Interviewer: The target is an acyl-CoA thioester hydrolase from Pseudomonadota, possibly one domain of it: MSLNLSSQKIIKDWIDYNGHMNVAYYLLIFDRYGADKLNTIFKMGEESAKNTGMSTMIVENNIAYKRELKVDEEVDINLIYFNHDKKRLHYKFEMINKKDNSLSATFEALALYVNLKDRKVSEFEGEKISIMQNFIKENKHNFSDEDLKYSSKLKI

The starting design is an 87-residue minibinder: SDDDDEDIEEILQYRISKQKEAIEAAKKKGDEREEYELALVFKHQNSAFFAYDLSHPEPEDSAFYKFARFVKAIMDDYEARKAAEEN

Structure prediction before any mutation:
Amino acid sequence: MSLNLSSQKIIKDWIDYNGHMNVAYYLLIFDRYGADKLNTIFKMGEESAKNTGMSTMIVENNIAYKRELKVDEEVDINLIYFNHDKKRLHYKFEMINKKDNSLSATFEALALYVNLKDRKVSEFEGEKISIMQNFIKENKHNFSDEDLKYSSKLKI
Amino acid sequence: SDDDDEDIEEILQYRISKQKEAIEAAKKKGDEREEYELALVFKHQNSAFFAYDLSHPEPEDSAFYKFARFVKAIMDDYEARKAAEEN
């Protein structure tokens, strides 16, 4: 079982004349309806960056495309893995077609926590560590560690 | 301990460079829709950095400020042309 972060309908504008969704829209969907949702939960979004100068920065990602999507199909963006260390996030999403529960795509990312002003890697504040640890405690029964590319990058 | 002093400037410059290269490759192919779509994705992916730089303006040489203008110009141009074609 996975944690649903958001659902999104595939709209006509995302589909080209050949009936294919461009890779840009896979990335946009994962970012807007996946990563942004996590950042909101952890209080690490755009408002945090404006007010505190701290932000996350994806430094590696991998996207795998499994099945085509068609106009008006609805996808779930599910979190299937999350972990962190003092200065990094590691997470993986699935894009699931609600019509038949088929896997449409996966997105795995490794992100750094950074100070935007001095351009340095930064450690998460204690409050954010607490939020992330509670989140893991509540949700780890939904996580899978299969096919992870970035597990060795965390310094736990 | 060494992680506290890690400078991400090279990583940031590399990321922007690769993002710009992807947009330029789409432009070279004549794929105007892909060019716009990549600009939209990268605008979103860099939104925290763009928001910070625009709220705390620094000299004109800021890499993120320059990239934000580059992305905005592509998006504005595409949208204007599409609006004109519909009229």
């Amino acid at each position: 079982m996975s944690l649903n972060l958001s659902s999104q309908k595939i709209i006509k504008d995302w589909i080209d004349y050949n009936g294919h969704m461009n890779v840009a829209y896979y990335l946009l969907i994962f970012d807007r309806y996946g990563a942004d949702k996590l950042n909101t939960i952890f209080k690490m979004g755009e408002e945090s960056a404006k007010n505190t100068g701290m932000s996350t920065m994806i430094v590696e990602n991998n996207i795998a495309y499994k099945r085509e999507l068609k106009v008006d199909e609805e996808v779930d963006i599910n979190l299937i893995y999350f972990n962190h260390d003092k200065k990094r996030l590691h997470y993986k999403f699935e894009m699931i077609n609600k019509k038949d529960n088929s896997l449409s795509a996966t997105f795995e990312a490794l992100a750094l926590y950074v100070n935007l002003k001095d351009r340095k890697v930064s450690e998460f504040e204690g409050e954010k560590i607490s939020i992330m640890q509670n989140f893991i405690k509540e949700n780890k029964h939904n996580f899978s560690d299969e096919d992870l590319k970035y597990s060795s990058k965390l310094k736990i | 301990s060494d992680d506290d002093d890690e400078d991400i400037e090279e990583i940031l410059q590399y990321r922007i460079s690769k993002q710009k290269e992807a947009i330029e490759a789409a432009k070279k192919k004549g794929d105007e829709r892909e060019e716009y779509e990549l600009a939209l994705v990268f605008k979103h992916q860099n939104s925290a950095f763009f928001a910070y730089d625009l709220s705390h303006p620094e000299p004109e040489d800021s890499a993120f400020y320059k990239f934000a203008r580059f992305v905005k110009a592509i998006m504005d141009d595409y949208e204007a042309r599409k609006a004109a074609e519909e009229n």

What is the site like?

Designer: The target offers a helical patch, including Y25, L27, L28 and acidic D31, and strands bearing hydrophobic M57 and V114, bordered by basic K117 and R119. The binder meets these with its opening loop and the first two of its three helices. All structures and binding outcomes here are computational estimates, and none has been measured. Each trial mutates the template, meaning the best binder so far.

Interviewer: What do Y52→H and F64→L do together?

Designer: Predicted binding stays about level. On helix 2, histidine rests against target L116 and K117 as tyrosine does, while position 64 on helix 3 still only grazes target R119. The template stands.

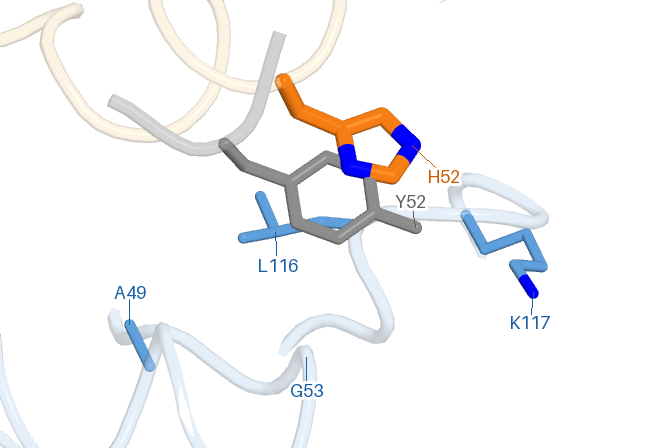
Y52→H, with the old side chain gray, the new one orange, and target residues including L116 and K117 blue. Only one of the repeated predictions is pictured each time, with dashes for its possible hydrogen bonds; some don't hold up in repeat predictions, and the text doesn't count them.

Interviewer: And D4→R with S47→K?

Designer: The pair is predicted to leave binding much the same, so neither is kept. Lysine on helix 2 adds a salt bridge to target D36, where serine has no steady partner. Loop position 4 remains marginal, brushing target K87 and K120 instead of V121.

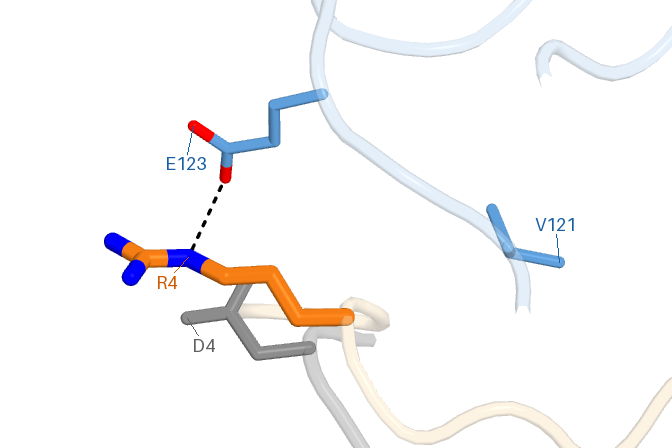
D4→R, shown with target V121 and E123.

Interviewer: What about E9→D on helix 1?

Designer: No real change in binding is expected. The shorter acid preserves the salt bridge to target R119, suggesting either length serves. E9 stays.

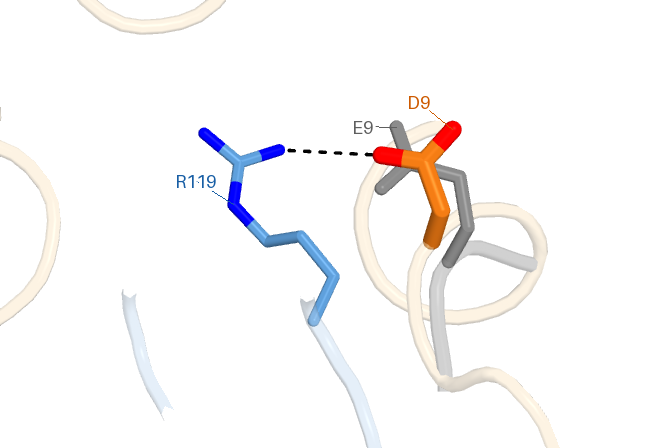
E9→D, shown with target R119.

Interviewer: How does E6→M fare in the opening loop?

Designer: Modelled binding holds steady, and the template is unchanged. Methionine finds hydrophobic target L112 but gives up contact with target V121, including a backbone hydrogen bond, perhaps an even trade.

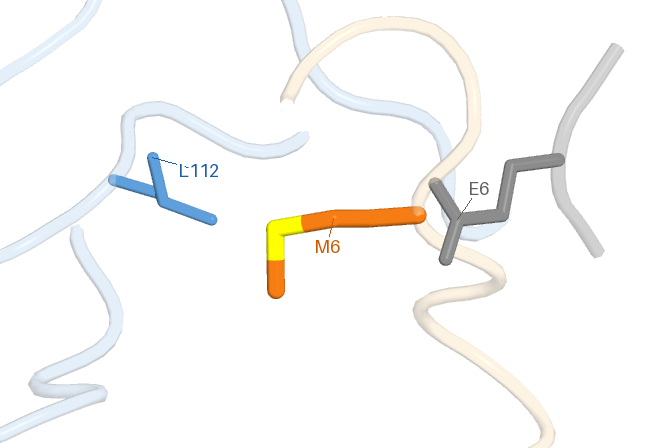
E6→M near target L112, with the old binder laid onto the new pose.

Interviewer: What comes of Q45→Y on helix 2?

Designer: It makes little difference to predicted binding and is set aside. Glutamine only skims target D31, whereas tyrosine lies against target L27 and I58 and hydrogen-bonds to target N61. Extra contacts need not mean a better design.

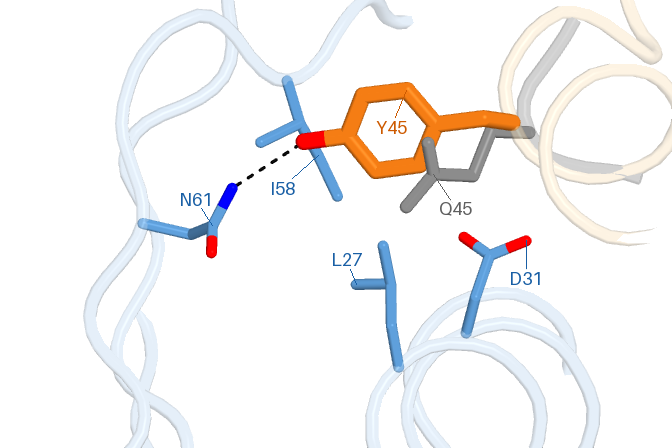
Q45→Y among target L27, D31, I58 and N61.

Interviewer: And Q45→L with A48→P?

Designer: Together they are predicted to boost binding, and both enter the template. On helix 2, proline nestles against target S55, T56, M57 and L116, where alanine makes only glancing contact. Leucine lightly meets target L27 and N61. Proline's compact ring may fill this surface better, but the trial cannot divide the credit.

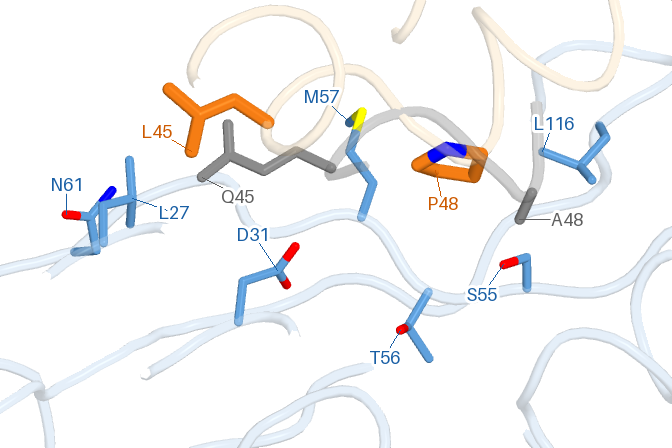
A48→P and Q45→L, with target residues including L27, M57 and L116.

Interviewer: What does V41→M do?

Designer: This mutation is predicted to boost binding and is carried forward. From helix 2, valine touches target A24 and L27; methionine keeps both and adds target V23. Its longer, flexible chain probably covers this hydrophobic patch more fully.

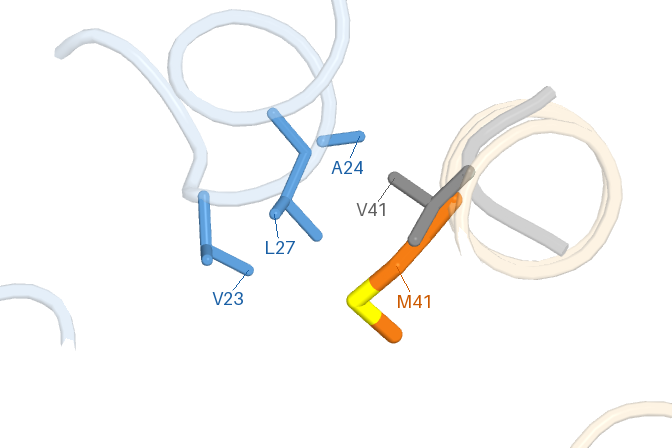
V41→M beside target V23, A24 and L27.

Interviewer: How about F64→L alone?

Designer: On this template it is predicted to diminish binding, so F64 remains. Leucine engages target R119 more than phenylalanine does, while binder L12 loses contact with that arginine. The earlier pairing with Y52→H is neutral, so the cost may depend on the surrounding sequence.

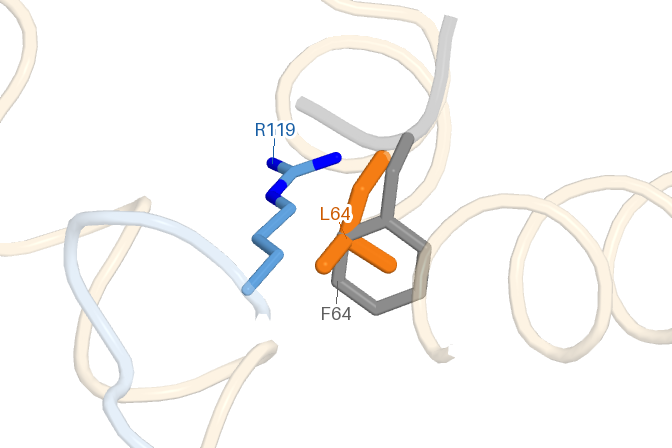
F64→L, shown with target R119.

Interviewer: What happens with E37→L on helix 2?

Designer: It is predicted to diminish binding greatly and is dropped. Glutamate sits against target N22 and Y25, hydrogen-bonding to the tyrosine. Leucine's side chain cannot make that bond, a plausible cause, though the variant cannot be placed reliably enough to read its contacts.

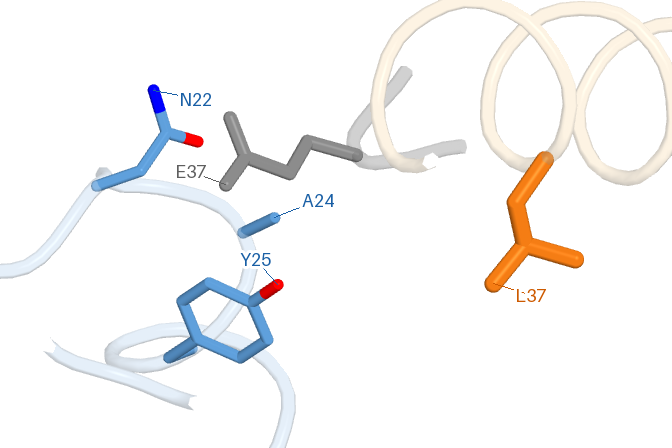
E37→L laid onto the earlier design's pose, with target N22, A24 and Y25.

Interviewer: And S47→K with E86→V?

Designer: A boost in binding is predicted, and the template takes both. Lysine forms salt bridges with target D31 and D36, replacing serine's faint contacts. On helix 3, valine has no steady partner but removes an acid near target D13. Since S47→K brings no gain alongside D4→R, relief of that repulsion or the altered template may matter too.

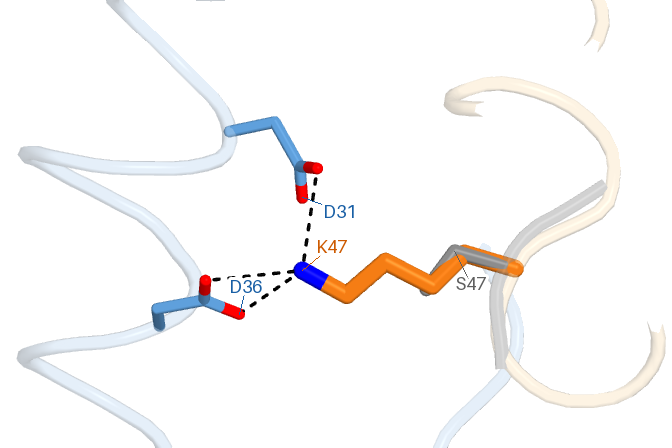
S47→K beside target D31 and D36.

Interviewer: What about D3→F with K47→R?

Designer: These are predicted to diminish binding, and neither is adopted. Arginine retains both salt bridges but loses lysine's close fit against target D31. In the loop, phenylalanine reaches target V59 and L112, whereas aspartate just brushes target K87. Binder E6, I11 and P48 also lose contacts. Either mutation could be responsible.

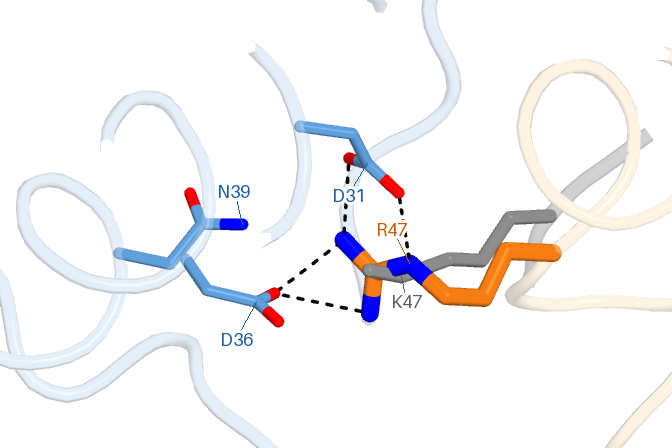
K47→R with target D31, D36 and N39.

Interviewer: How does Y52→E turn out?

Designer: Diminished binding is the prediction, so tyrosine stays. Glutamate abandons target L116 and K117, and target R119 trades its salt bridge with binder D53 for one with binder E58. A charged side chain probably covers this surface less well than a ring.

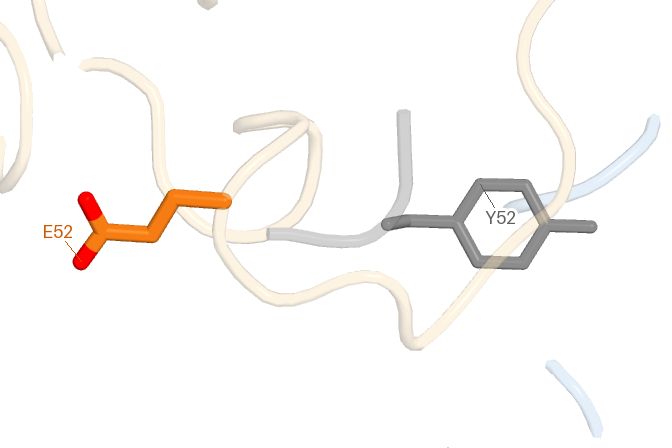
Y52→E, with the old binder laid onto the new pose and no target residue close enough to draw.

Interviewer: And R33→W with Y36→L, both on helix 2?

Designer: The pair is predicted to diminish binding sharply and is discarded. Tryptophan touches target D16 and N22 but lacks arginine's hydrogen bond to the backbone of target D13. Leucine loses a faint contact with target Y25, and binder E37 no longer hydrogen-bonds to that residue. Disrupted polar anchoring is a likely explanation, though neither mutation is isolated.

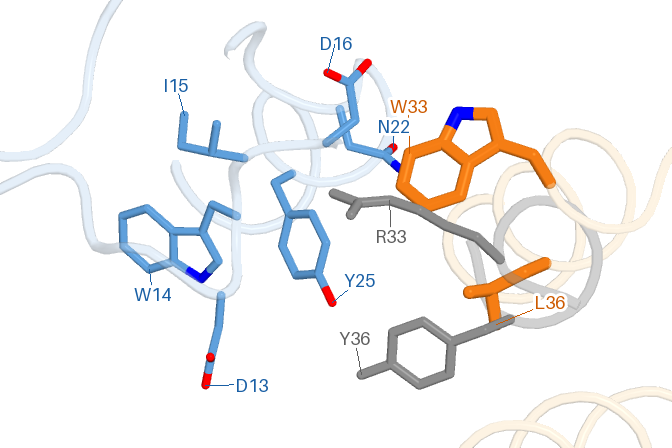
R33→W and Y36→L, with target residues including D13, D16, N22 and Y25.

Interviewer: What follows from D2→Y with P48→A?

Designer: They are predicted to diminish binding substantially, leaving the template as it is. Loop position 2 exchanges a salt bridge to target K155 for contacts with target E60 and L110. Alanine keeps only target L116 among proline's partners, and the binder shifts. This fits a useful role for proline, but the lost salt bridge could also contribute.

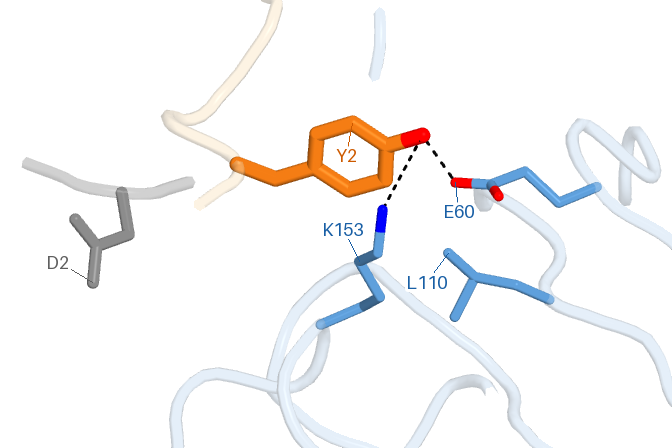
D2→Y with target E60, L110 and K153, the old binder laid onto the new pose.

Interviewer: What does A25→K do on helix 1?

Designer: It is predicted to boost binding and joins the template. Neither residue steadily touches the target, so direct contacts do not explain this. Elsewhere, binder Y36, E37 and L45 gain contacts with target Y25, A24 and I58 respectively, while binder L45 and P48 shed others.

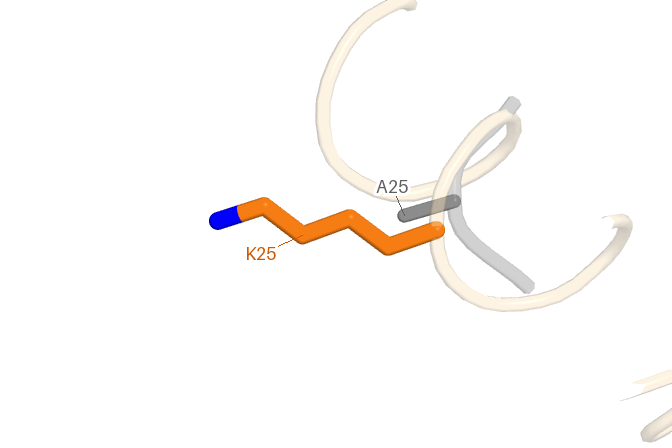
A25→K, with no target residue close enough to draw.

Interviewer: And S62→T, in a loop?

Designer: Threonine is predicted to diminish binding, so serine is retained. A light touch on target R119 disappears, as do the three contacts just gained. The branched side chain may act indirectly, by altering how the helices sit.

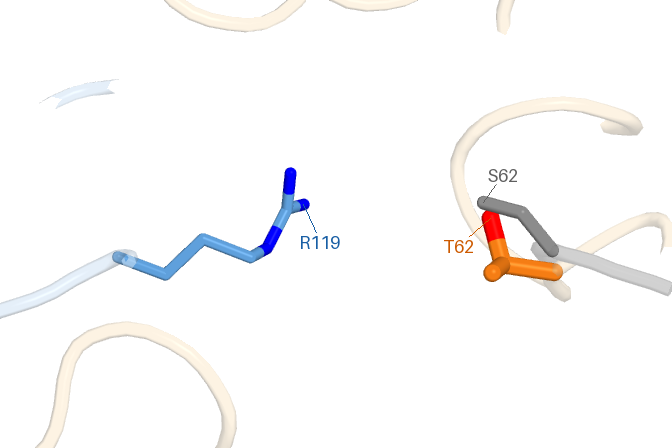
S62→T, shown with target R119.

Interviewer: How about Y52→H alone?

Designer: Predicted binding is essentially unchanged, and the template keeps Y52. Histidine lets go of target K117 but, unlike glutamate, stays against target L116, suggesting that a smaller ring suffices.

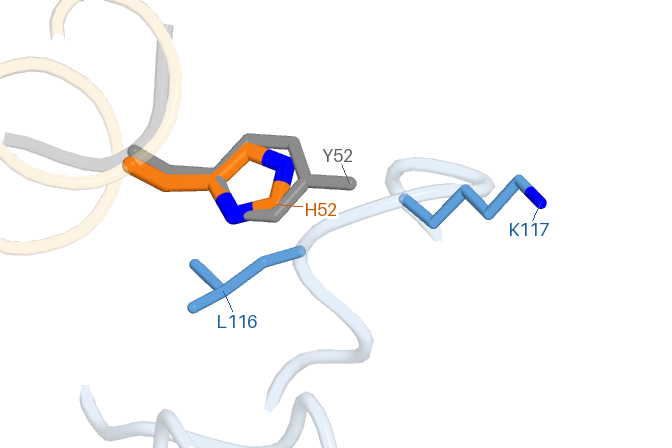
Y52→H beside target L116 and K117.

Interviewer: Which design is best overall?

Designer: The one carrying A25→K, V41→M, Q45→L, S47→K, A48→P and E86→V, with a confidently modelled interface and far better predicted binding than the start: SDDDDEDIEEILQYRISKQKEAIEKAKKKGDEREEYELALMFKHLNKPFFAYDLSHPEPEDSAFYKFARFVKAIMDDYEARKAAEVN

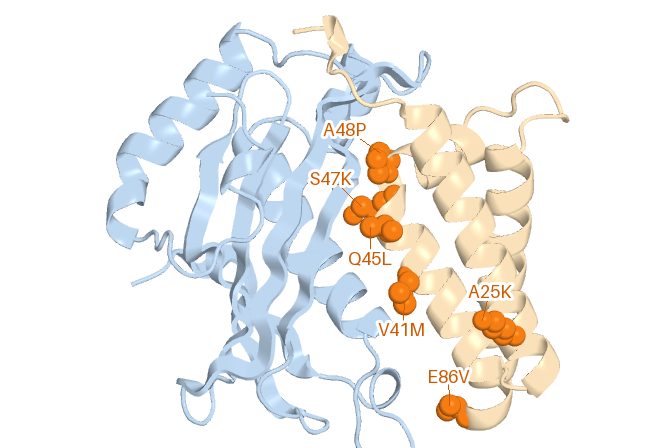
The final complex, with the target pale blue, the binder pale orange and side chains that differ from the start as orange spheres.

Interviewer: So what does this target want from a binder?

Designer: The predictions favor a hydrophobic center: binder I8, I11, L12, P48 and F49 around target M57, and binder L40 and a long M41 on the helical patch. They favor proline at 48 together with leucine at 45, and a ring at 52 against target L116.

Around that center, they favor matched polar partners: binder E37 hydrogen-bonding to target N22 and Y25, binder R33 to the backbone of target D13, and binder acids E9 and D53 facing target R119. Binder K47, bridging target D31 and D36, is favored in combination with uncharged V86. Binder K25, S62 and F64 are preferred despite little direct contact.

They argue against leucine at 37, an acid at 52, and combinations that trade away the polar anchors or proline's snug fit, even when a bulky replacement finds new contacts.